User: The target is a DUF1990 domain-containing protein from Actinomycetota: MEVRMGDWLAMSVDDSYQRGLDGALPAWHHRERHSIHVEATPERALAAALEVRAAEMPLVRALFRLRGLRPDSGGTLLEAMRKDGFEHHADGVYVAIGRPWTPSGGLRPAADFAAFDEPGFAKMALEFRAVPERDGSRLETETRVFLTNAAARRRFARYWLVVRPFSGLVRRSWLTAARKRAETRRPRL

The starting antibody Fv is: VH: QVHLEESGGGLVKPGGSLRLSCVASGFGYFFSTQSWIRQAPGKGLEWLSYILTFPPLTSNADSMKGRFTISRDNARSSLYLQVHSLRVEDTAVYYCARMGGYDKEEGGRIYHWGQGTLVTVSS VL: QSALTQPPSASGTPGQRVTISCSGSSSNIRDDDVHWYQQLPGTAPKLLIYSNNKRESGVPDRFSGSRSGTSASLAISGLRSEDEADYYCAADDEDLGLMVFGTGTKVTVL

Computed backbone of the complex, before any changes:
Amino acid sequence: MEVRMGDWLAMSVDDSYQRGLDGALPAWHHRERHSIHVEATPERALAAALEVRAAEMPLVRALFRLRGLRPDSGGTLLEAMRKDGFEHHADGVYVAIGRPWTPSGGLRPAADFAAFDEPGFAKMALEFRAVPERDGSRLETETRVFLTNAAARRRFARYWLVVRPFSGLVRRSWLTAARKRAETRRPRL
Amino acid sequence: QVHLEESGGGLVKPGGSLRLSCVASGFGYFFSTQSWIRQAPGKGLEWLSYILTFPPLTSNADSMKGRFTISRDNARSSLYLQVHSLRVEDTAVYYCARMGGYDKEEGGRIYHWGQGTLVTVSS
Amino acid sequence: QSALTQPPSASGTPGQRVTISCSGSSSNIRDDDVHWYQQLPGTAPKLLIYSNNKRESGVPDRFSGSRSGTSASLAISGLRSEDEADYYCAADDEDLGLMVFGTGTKVTVL
């Protein structure tokens, strides 16, 4: 299994130019990236991504036959992910530690995420990021997964073959909902 | 606080059917699982099946052999177990349980069980 | 034939230490977390130990768990009459893609 590293020039700019995921999980075995063009500022696009609700994702609703699928309090997909073990790490970055290939999930607290090295786990990091692009912005999402030993790598790879299509579907649906939210005008102030 | 409550048990003749229900609340809906577990009188625990909240994938024990179907209605926070072609050996207390999910200090595991619903299969 | 095997019974007098073994395999206990459940008579099972050695909220520290190789152990120190119950280990099994329970151990306080 090949380890990939986030990269920056070997110059002295590392301290002042640290991407969220590069700080949280610089090495990974698996990476999933999606992006969409949004006709809105980067700030508005990012805020919209963090505010998406499950009800705004028609494909997720159809998949579950989801009349009324929402956790009533909080309501956002991000809040649901926090209940599922993702912890806020930095602006736009969320992290989790567990064994997602197991029925119990094997979750561990992620407060000391960078230092966590127990064998048999997946370290997972998710980022939403938006950058300027002609006529708006490019809203990006990236997930990185680092497996803490060879057994975890094999088990996650097997699990991922089954789950990857659903993850991709959810990610694309999330970005589409974020675009719609960001491009819908708020009442004028 | 997670709360689980089973219902739908009762007395049934061999060959009959029942639908067991479990109302469950207080958990996230990604990366957690709900399960059915049973215990025959005087016997140990037998894990029957689970369903992931999302994606809605299921896994079943071999003992179910297509007679048991697990499903979930996220809108009603409910888990169901449809039981067909009941046999006397299916007499048991059926428990609904939550596995996975996140508690900051406790992590993932099976940590909530309902009180159970009794199914008696007798002629 | 269960994937996780426990002794059918264990006993002790108040104040003694009782241990319960759970024997599994490389597809479960070696690489996955072990959990322990207490079932008092007439009640649903209740989580005691999760992730091998972590106590559930409200569980006294006289309960402890460990895992080594393909085996796990639950220890009850300072045995009390309220500890009389059935005890089950459980673990994810990676070959089966399921969680499995141990065969159960009845603890008797003499």
């Amino acid at each position: 299994m090949e380890v990939r590293m986030g990269d920056w020039l070997a110059m002295s700019v590392d301290d002042s130019y640290q991407r969220g995921l590069d700080g949280a999980l610089p090495a990974w075995h698996h990476r999933e990236r999606h992006s969409i063009h949004v006709e809105a500022t980067p700030e508005r696009a990012l805020a919209a991504a963090l505010e998406v609700r499950a009800a705004e994702m028609p494909l997720v609703r159809a998949l579950f036959r989801l009349r009324g699928l929402r956790p009533d309090s909080g309501g956002t997909l991000l809040e649901a992910m926090r209940k599922d073990g993702f912890e806020h790490h930095a602006d736009g970055v969320y992290v989790a530690i567990g064994r997602p290939w197991t029925p119990s999930g094997g979750l561990r607290p992620a407060a000391d995420f960078a230092a966590f090295d127990e064998p048999g786990f997946a370290k997972m990091a998710l980022e939403f990021r938006a950058v300027p692009e002609r006529d708006g912005s490019r809203l990006e999402t990236e997930t990185r997964v680092f497996l803490t030993n060879a057994a975890a790598r094999r088990r996650f790879a097997r699990y991922w073959l089954v789950v990857r299509p659903f993850s991709g579907l959810v990610r694309r649906s999330w970005l589409t909902a974020a675009r719609k939210r960001a491009e819908t005008r708020r009442p004028r102030l | 606080q997670v709360h689980l409550e089973e219902s739908g048990g009762g007395l049934v003749k061999p060959g009959g059917s029942l639908r067991l229900s479990c109302v469950a609340s207080g958990f996230g809906y990604f990366f957690s699982t709900q399960s059915w577990i049973r215990q025959a009188p005087g016997k140990g625990l037998e894990w029957l099946s689970y369903i992931l909240t999302f994606p809605p994938l299921t896994s079943n024990a071999d003992s179910m052999k297509g007679r048991f179907t697990i499903s979930r209605d996220n809108a009603r926070s409910s888990l169901y177990l449809q039981v067909h072609s009941l046999r006397v050996e299916d007499t048991a207390v059926y428990y609904c349980a939550r596995m996975g999910g996140y508690d900051k200090e406790e992590g993932g595991r099976i940590y909530h069980w309902g009180q159970g619903t009794l199914v008696t299969v007798s002629s | 034939q269960s994937a996780l095997t426990q002794p059918p019974s264990a006993s002790g007098t108040p104040g003694q230490r009782v241990t319960i073994s759970c024997s599994g395999s490389s597809s479960n206990i070696r690489d996955d977390d072990v959990h322990w459940y207490q079932q008092l008579p007439g009640t649903a099972p209740k989580l005691l130990i999760y992730s091998n050695n972590k106590r559930e909220s409200g569980v006294p520290d006289r309960f402890s768990g460990s895992r080594s190789g393909t085996s796990a152990s639950l220890a009850i120190s300072g045995l009390r009459s309220e500890d009389e119950a059935d005890y089950y280990c459980a673990a994810d099994d990676e070959d089966l893609g399921l969680m499995v329970f141990g065969t159960g151990t009845k603890v008797t306080v003499l």

Reply: Every structure and effect here is computed rather than measured, with outcomes judged by comparing predicted interfaces.

User: Numbering each chain sequentially, with H: for heavy, L: for light and no prefix for the target, what do H:p.Phe30His, H:p.Gly108Phe and L:p.Glu94Asp do?

Reply: This design scores far below the start, with no reliable pose. Originally, H:Phe30 rests against Leu77, Met81 and Asp84, H:Gly108 grazes Leu107, and L:Glu94 pairs with Arg155. Lost hydrophobic packing or added bulk could be responsible.

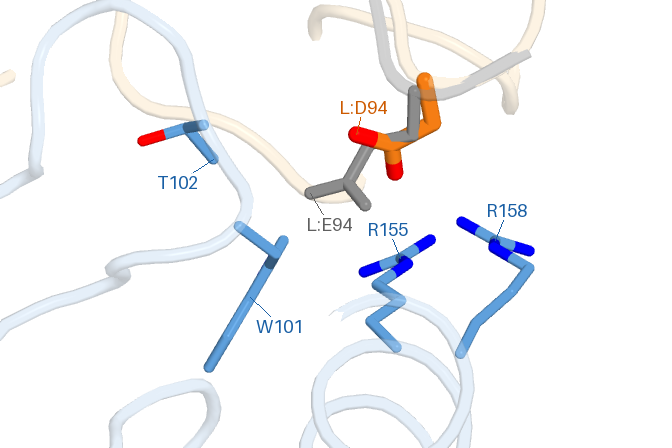
L:p.Glu94Asp is overlaid on the earlier pose, old side chain gray and new orange, with target Trp101, Thr102 and Arg155 in blue. Only one of the repeated predictions is pictured each time, with dashes for its possible hydrogen bonds; the text follows the consensus of the predictions, so the two can differ.

User: What about H:p.Tyr50Ile, H:p.Pro56Val and L:p.Leu98Arg?

Reply: They are predicted to destabilize the complex greatly, leaving its arrangement uncertain. H:Tyr50 and, lightly, L:Leu98 originally touch Pro103, while H:Pro56 meets Phe64. Removing a ring and adding charge beside Pro103 may suit that surface poorly.

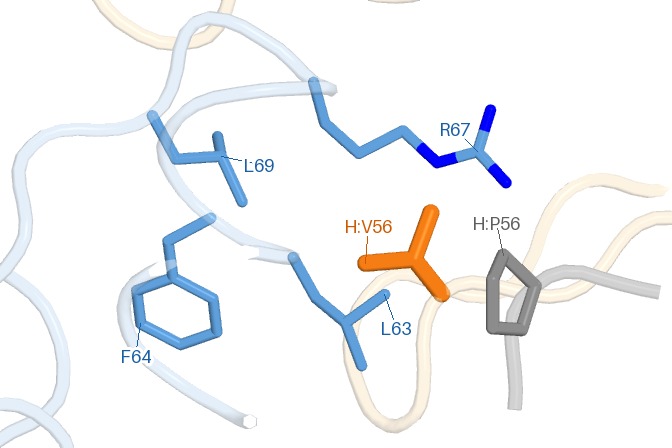
H:p.Pro56Val appears with Leu63, Phe64 and Arg67.

User: And H:p.Pro55Thr with L:p.Glu94Asp?

Reply: The pair scores above the start, giving a new working design. In CDR-H2, H:Thr55 trades proline's Phe166 contact for Val163 and a backbone hydrogen bond to Arg67. H:Pro56 takes over Phe166 and H:Leu57 reaches Val162, suggesting a better-seated loop. The shorter L:Asp94 keeps the Arg155 salt bridge and Trp101 hydrogen bond. Neither mutation can be credited alone.

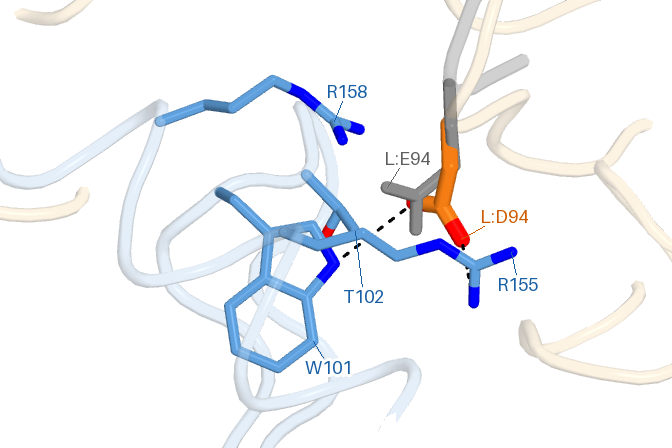
L:p.Glu94Asp is shown with Trp101, Thr102 and Arg155.

User: How do H:p.Tyr29Gly, H:p.Thr53Val and L:p.Asp32Asn fare?

Reply: They are predicted to stabilize the complex, and all carry forward. H:Gly29 gives up tyrosine's packing against Phe64, Pro71 and Ala80, but H:Phe27 now covers Phe64 and Ala80, perhaps using the vacated space. H:Val53 keeps threonine's contacts while offering Leu69 a nonpolar partner. L:Asn32 loses a salt bridge to Arg99.

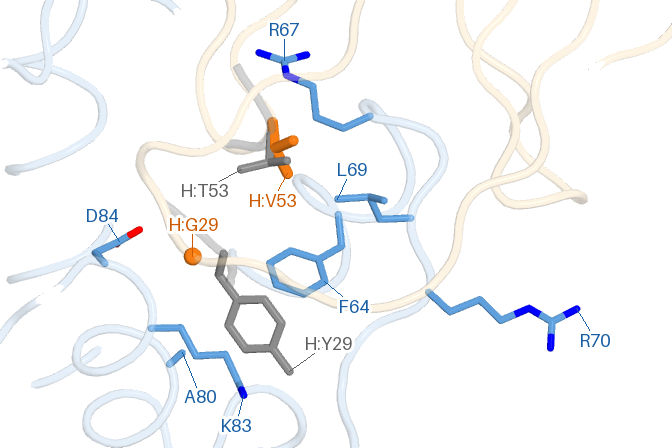
H:p.Tyr29Gly and H:p.Thr53Val appear with Phe64, Arg67, Leu69 and Ala80.

User: What follows from H:p.Pro56Asp and H:p.Lys104Trp?

Reply: The result scores far below the working design. H:Asp56 exchanges packing against Phe166 for a salt bridge to Arg67, while H:Trp104 leaves Glu87 and only brushes Leu107. The binder shifts, and H:Phe27 loses Phe64 and Ala80. The new charge pair apparently cannot compensate.

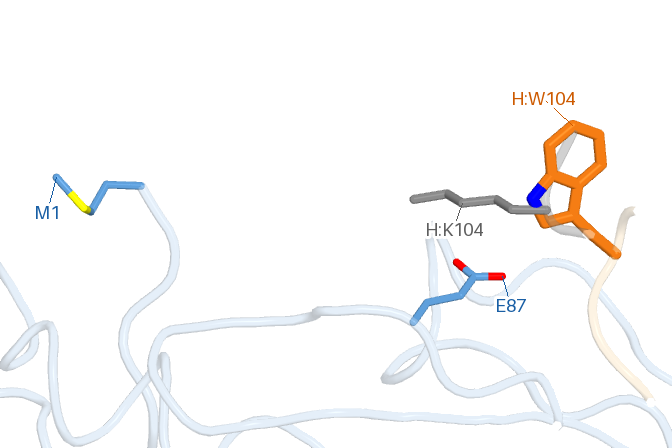
H:p.Lys104Trp is drawn with Met1 and Glu87.

User: And H:p.Gly107Arg with L:p.Asp92Leu?

Reply: Strong destabilization is predicted, without a dependable pose. In the working design, L:Asp92 in CDR-L3 hydrogen-bonds to Thr102 and Ser104, which leucine's side chain cannot do. Arginine may also crowd the spot where H:Gly107 skims Leu107.

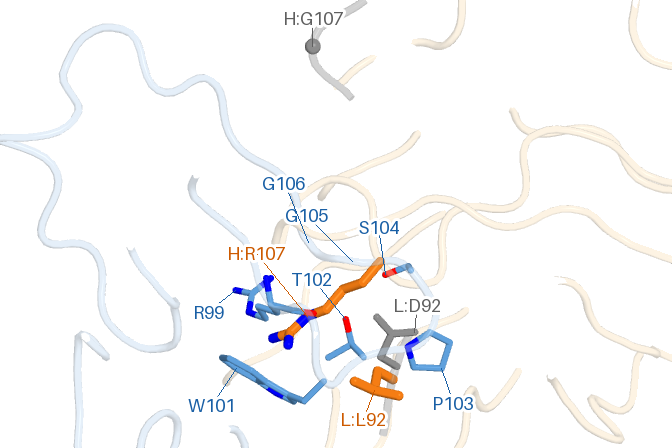
L:p.Asp92Leu and H:p.Gly107Arg are overlaid on the earlier pose with Thr102, Pro103 and Ser104.

User: What do H:p.Phe54Leu and H:p.Gly101Thr do?

Reply: This design scores above the working design and replaces it. H:Leu54 keeps the ring's hydrophobic partners, Leu63 and Phe64, and H:Thr101 in CDR-H3 turns a glancing contact with Lys83 into packing. Elsewhere, H:Phe30 reaches Trp174, H:Met99 meets Ser104, and H:Arg109 pairs with Asp84, so the benefit may be partly indirect.

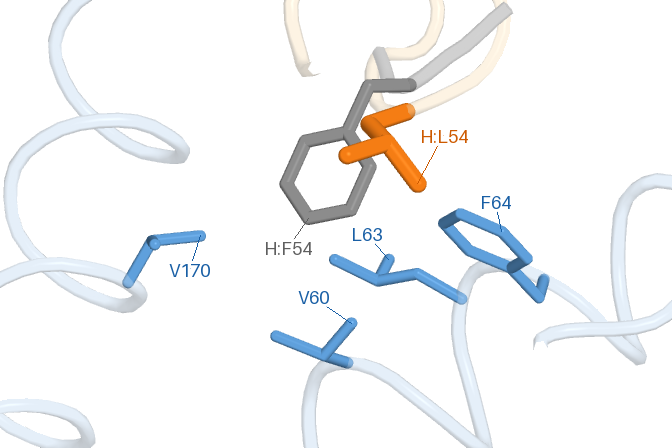
H:p.Phe54Leu appears with Val60, Leu63, Phe64 and Val170.

User: How about H:p.Gly107Tyr, L:p.Asp92Thr and L:p.Gly97Ile?

Reply: Together they score far below the working design, and no clear pose emerges. Threonine may not reproduce L:Asp92's hydrogen bonds to Thr102 and Ser104. Replacing the glycines also adds bulk near Leu107 and Pro103, where room may be scarce.

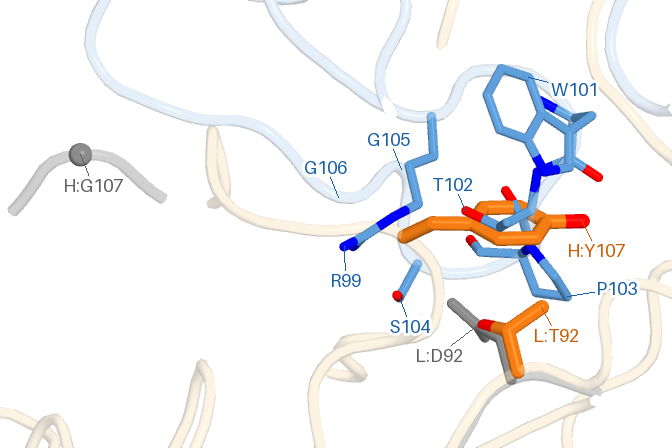
L:p.Asp92Thr and H:p.Gly107Tyr are overlaid on the earlier pose with Thr102, Pro103 and Ser104.

User: And H:p.Leu52Phe with H:p.Tyr111Phe?

Reply: They are predicted to destabilize the complex. H:Phe52 settles against Pro100, Trp101 and Tyr159, whereas leucine makes only light contacts. However, H:Phe111 lacks tyrosine's hydroxyl and loses both its hydrogen bond and its packing with Pro103, and H:Phe30 leaves Leu77. Such losses may outweigh the gains.

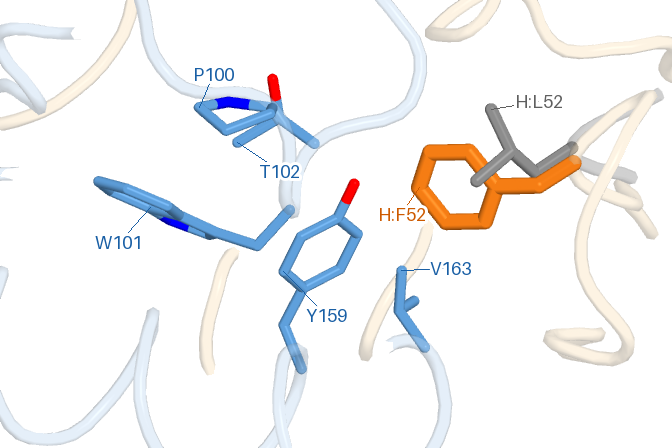
H:p.Leu52Phe is shown with Pro100, Trp101 and Tyr159.

User: What happens with H:p.Thr101Trp and L:p.Leu98Tyr?

Reply: That design scores far below the working one. H:Trp101 leaves Lys83 and spreads across Asp84 and the loop around Ser104, while L:Tyr98, like leucine, only grazes Pro103. The H:Arg109 salt bridge to Asp84 and H:Tyr102 hydrogen bond to Glu87 disappear, suggesting that added bulk displaces useful polar contacts.

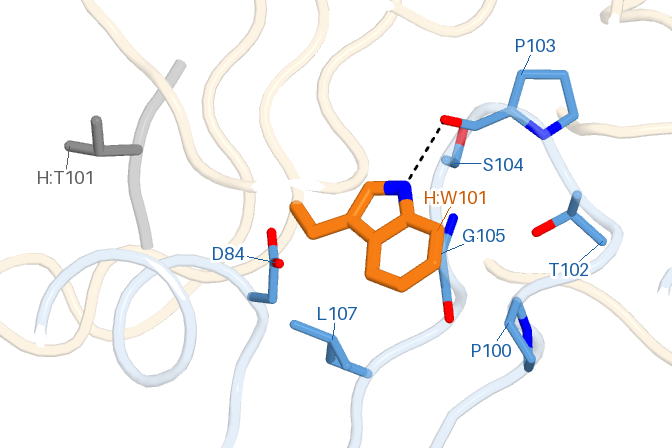
H:p.Thr101Trp appears with Asp84, Pro103 and Ser104, the old binder overlaid on the new pose.

User: And H:p.Leu54Gln with L:p.Asp92Asn?

Reply: The prediction is a large destabilization, with no trustworthy pose. Glutamine puts a polar group where H:Leu54 meets Leu63 and Phe64. Asparagine keeps L:Asp92's shape but removes its charge, possibly weakening its hydrogen bonds. Either could be responsible.

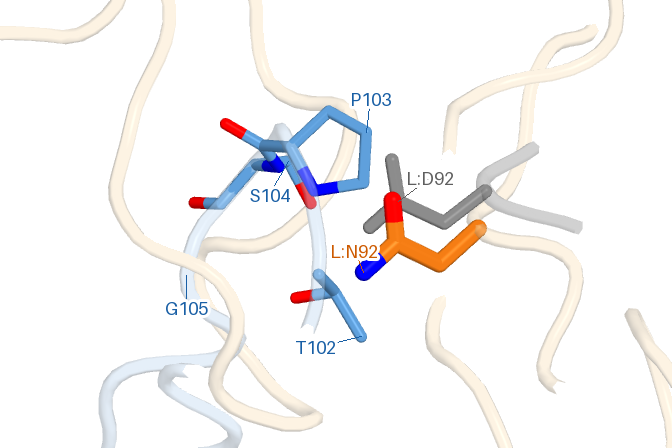
L:p.Asp92Asn is overlaid on the earlier pose with Thr102, Pro103 and Ser104.

User: What about H:p.Gly28Pro and L:p.His35Phe?

Reply: They score about level with the working design, which stays. Both replace marginal contacts with packing, H:Pro28 against Leu69 and L:Phe35 against Ser104. Meanwhile H:Thr55 loses Val163 and H:Tyr111 loses Pro103, plausibly cancelling the gains.

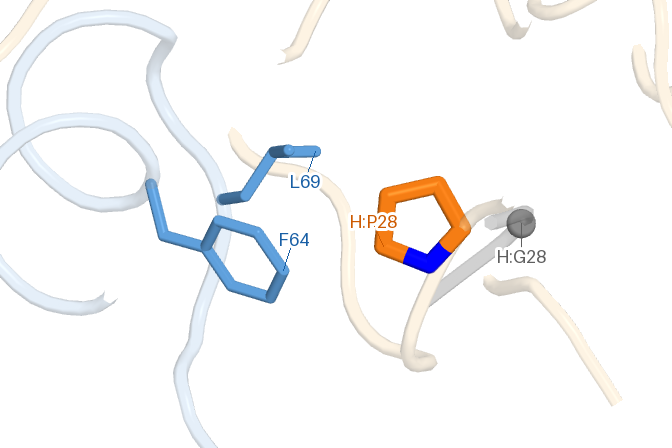
H:p.Gly28Pro is drawn with Phe64 and Leu69.

User: How do H:p.Leu57Ile, H:p.Lys104Pro and L:p.Asp94Glu fare?

Reply: They are predicted to destabilize the complex sharply. H:Ile57 adds Val163 to leucine's contacts and L:Glu94 retains the Arg155 salt bridge, but H:Pro104 loses Glu87. H:Thr101 also leaves Lys83, and H:Arg109 no longer pairs with Asp84. Proline may distort CDR-H3, though its effect is not isolated.

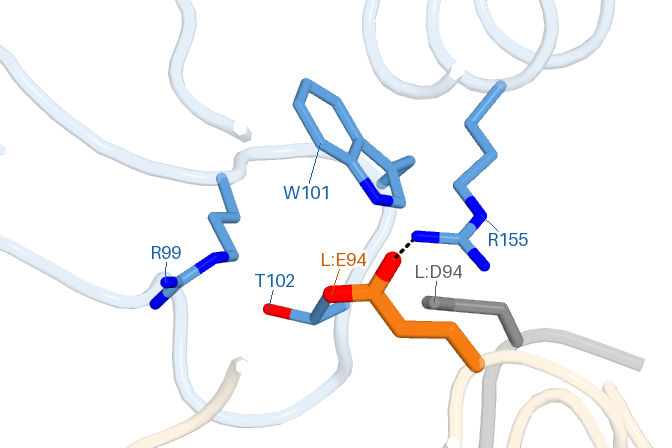
L:p.Asp94Glu appears with Thr102 and Arg155.

User: And H:p.Thr33Val, H:p.Leu54Lys and H:p.Gly107Glu?

Reply: This combination scores far below the working design and cannot be placed reliably. Valine lacks the hydroxyl with which H:Thr33 bonds to Pro103's backbone. The other mutations introduce charges near nonpolar Leu63, Phe64 and Leu107, where shedding water could be costly.

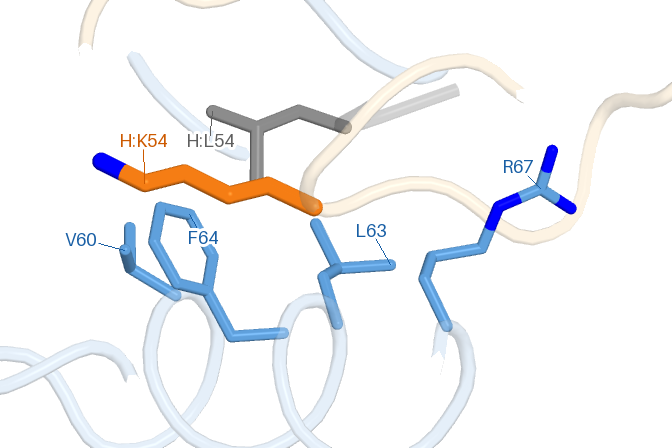
H:p.Leu54Lys is overlaid on the earlier pose with Leu63, Phe64 and Arg67.

User: What do H:p.Ser32His and H:p.Arg109Ser do?

Reply: The pair scores below the working design. H:Ser109 loses arginine's Asp84 salt bridge and Leu107 packing, probably for lack of reach, while H:His32, like serine, merely brushes Asp84. H:Tyr111 also lets go of Pro103.

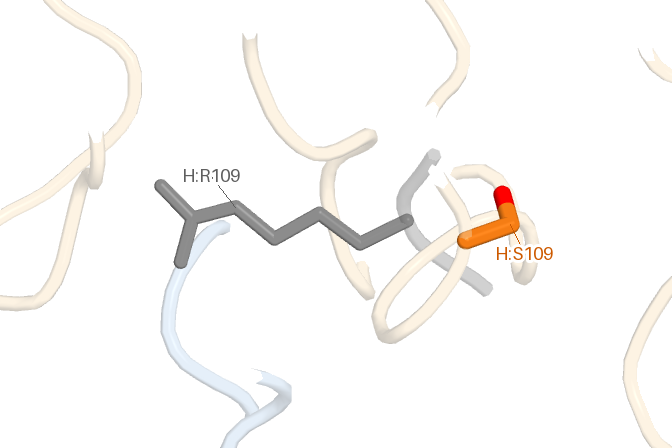
H:p.Arg109Ser is shown with the old binder overlaid on the new pose and no target residue near enough to draw.

User: How about H:p.Leu52Ile, H:p.Thr58Pro and H:p.Lys104His?

Reply: These are predicted to destabilize the complex. H:Ile52 firms up contact with Tyr159, H:His104 adds Arg82 while keeping Glu87, and H:Pro58 loses only a faint Arg67 contact. Those local changes do not explain the decline, though H:Phe30 losing Trp174 and H:Leu54 losing Phe64 might contribute.

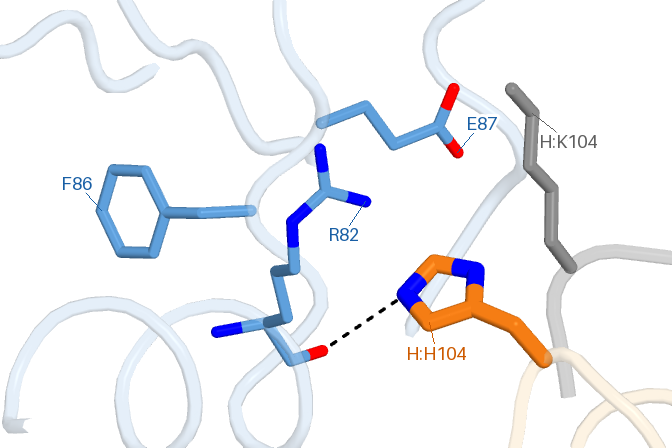
H:p.Lys104His appears with Arg82, Phe86 and Glu87.

User: And H:p.Leu52Phe, H:p.Leu54Ser and H:p.Arg109Asn?

Reply: Predicted stability is essentially unchanged, so the working design stays. H:Ser54 keeps Phe64 but loses Leu63, and H:Asn109 swaps the Asp84 salt bridge for a hydrogen bond to Leu107's backbone. H:Phe52 gains Pro100 and Trp101, perhaps compensating. In this combination, neither H:Leu54 nor H:Arg109 appears indispensable.

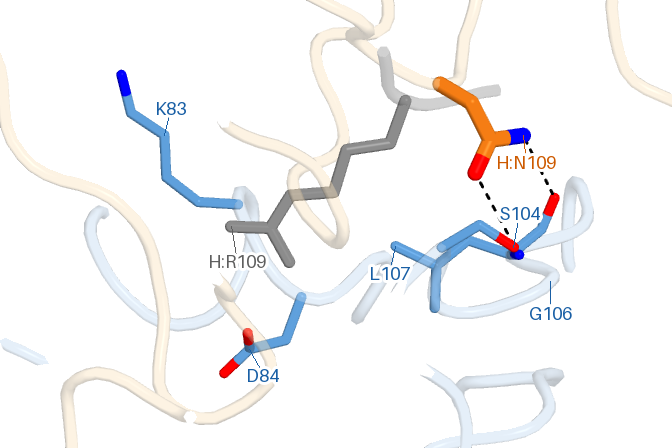
H:p.Arg109Asn is drawn with Asp84, Ser104 and Leu107.

User: Which design is best overall?

Reply: The working design, which scores far above the start and has a confidently predicted interface. It carries H:p.Tyr29Gly, H:p.Thr53Val, H:p.Phe54Leu, H:p.Pro55Thr, H:p.Gly101Thr, L:p.Asp32Asn and L:p.Glu94Asp.

Its sequence is: VH: QVHLEESGGGLVKPGGSLRLSCVASGFGGFFSTQSWIRQAPGKGLEWLSYILVLTPLTSNADSMKGRFTISRDNARSSLYLQVHSLRVEDTAVYYCARMGTYDKEEGGRIYHWGQGTLVTVSS VL: QSALTQPPSASGTPGQRVTISCSGSSSNIRDNDVHWYQQLPGTAPKLLIYSNNKRESGVPDRFSGSRSGTSASLAISGLRSEDEADYYCAADDDDLGLMVFGTGTKVTVL

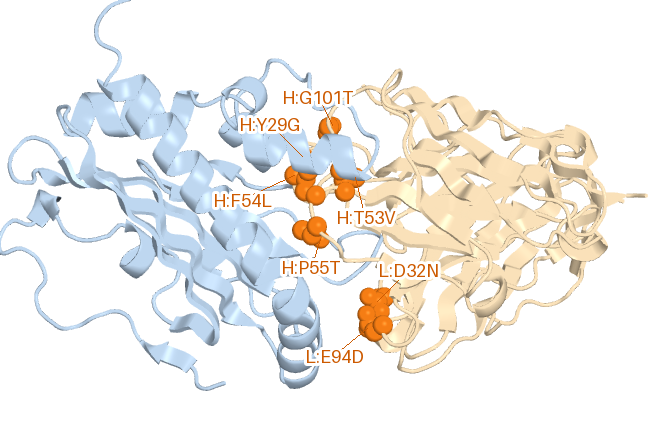
The whole complex shows the target in pale blue, the binder in pale orange and the changed side chains as orange spheres.

User: What does this target want from a binder?

Reply: The predictions favor hydrophobic heavy-chain contacts along the target's helices: H:Phe27 against Phe64 and Ala80, H:Phe30 against Leu77, Met81 and Trp174, H:Leu54 against Leu63 and Phe64, H:Pro56 against Phe166, and H:Leu57 against Tyr159 and Val162.

Around the Pro103 loop, they favor hydrogen bonds from the hydroxyls of H:Thr33 and H:Tyr111 and the carboxylate of L:Asp92. Acidic L:Asp31, L:Asp33 and L:Asp94 complement the target's arginines. In CDR-H3, compact H:Thr101 suits Lys83, H:Tyr102 bonds to Glu87, and H:Arg109 pairs with Asp84.

They disfavor designs that replace L:Asp92 or H:Pro56, enlarge H:Gly107, or put tryptophan at H:101 or H:104. Each of those mutations comes with others, so individual blame remains uncertain. Added contacts tend not to improve predicted binding when existing ones are lost in exchange.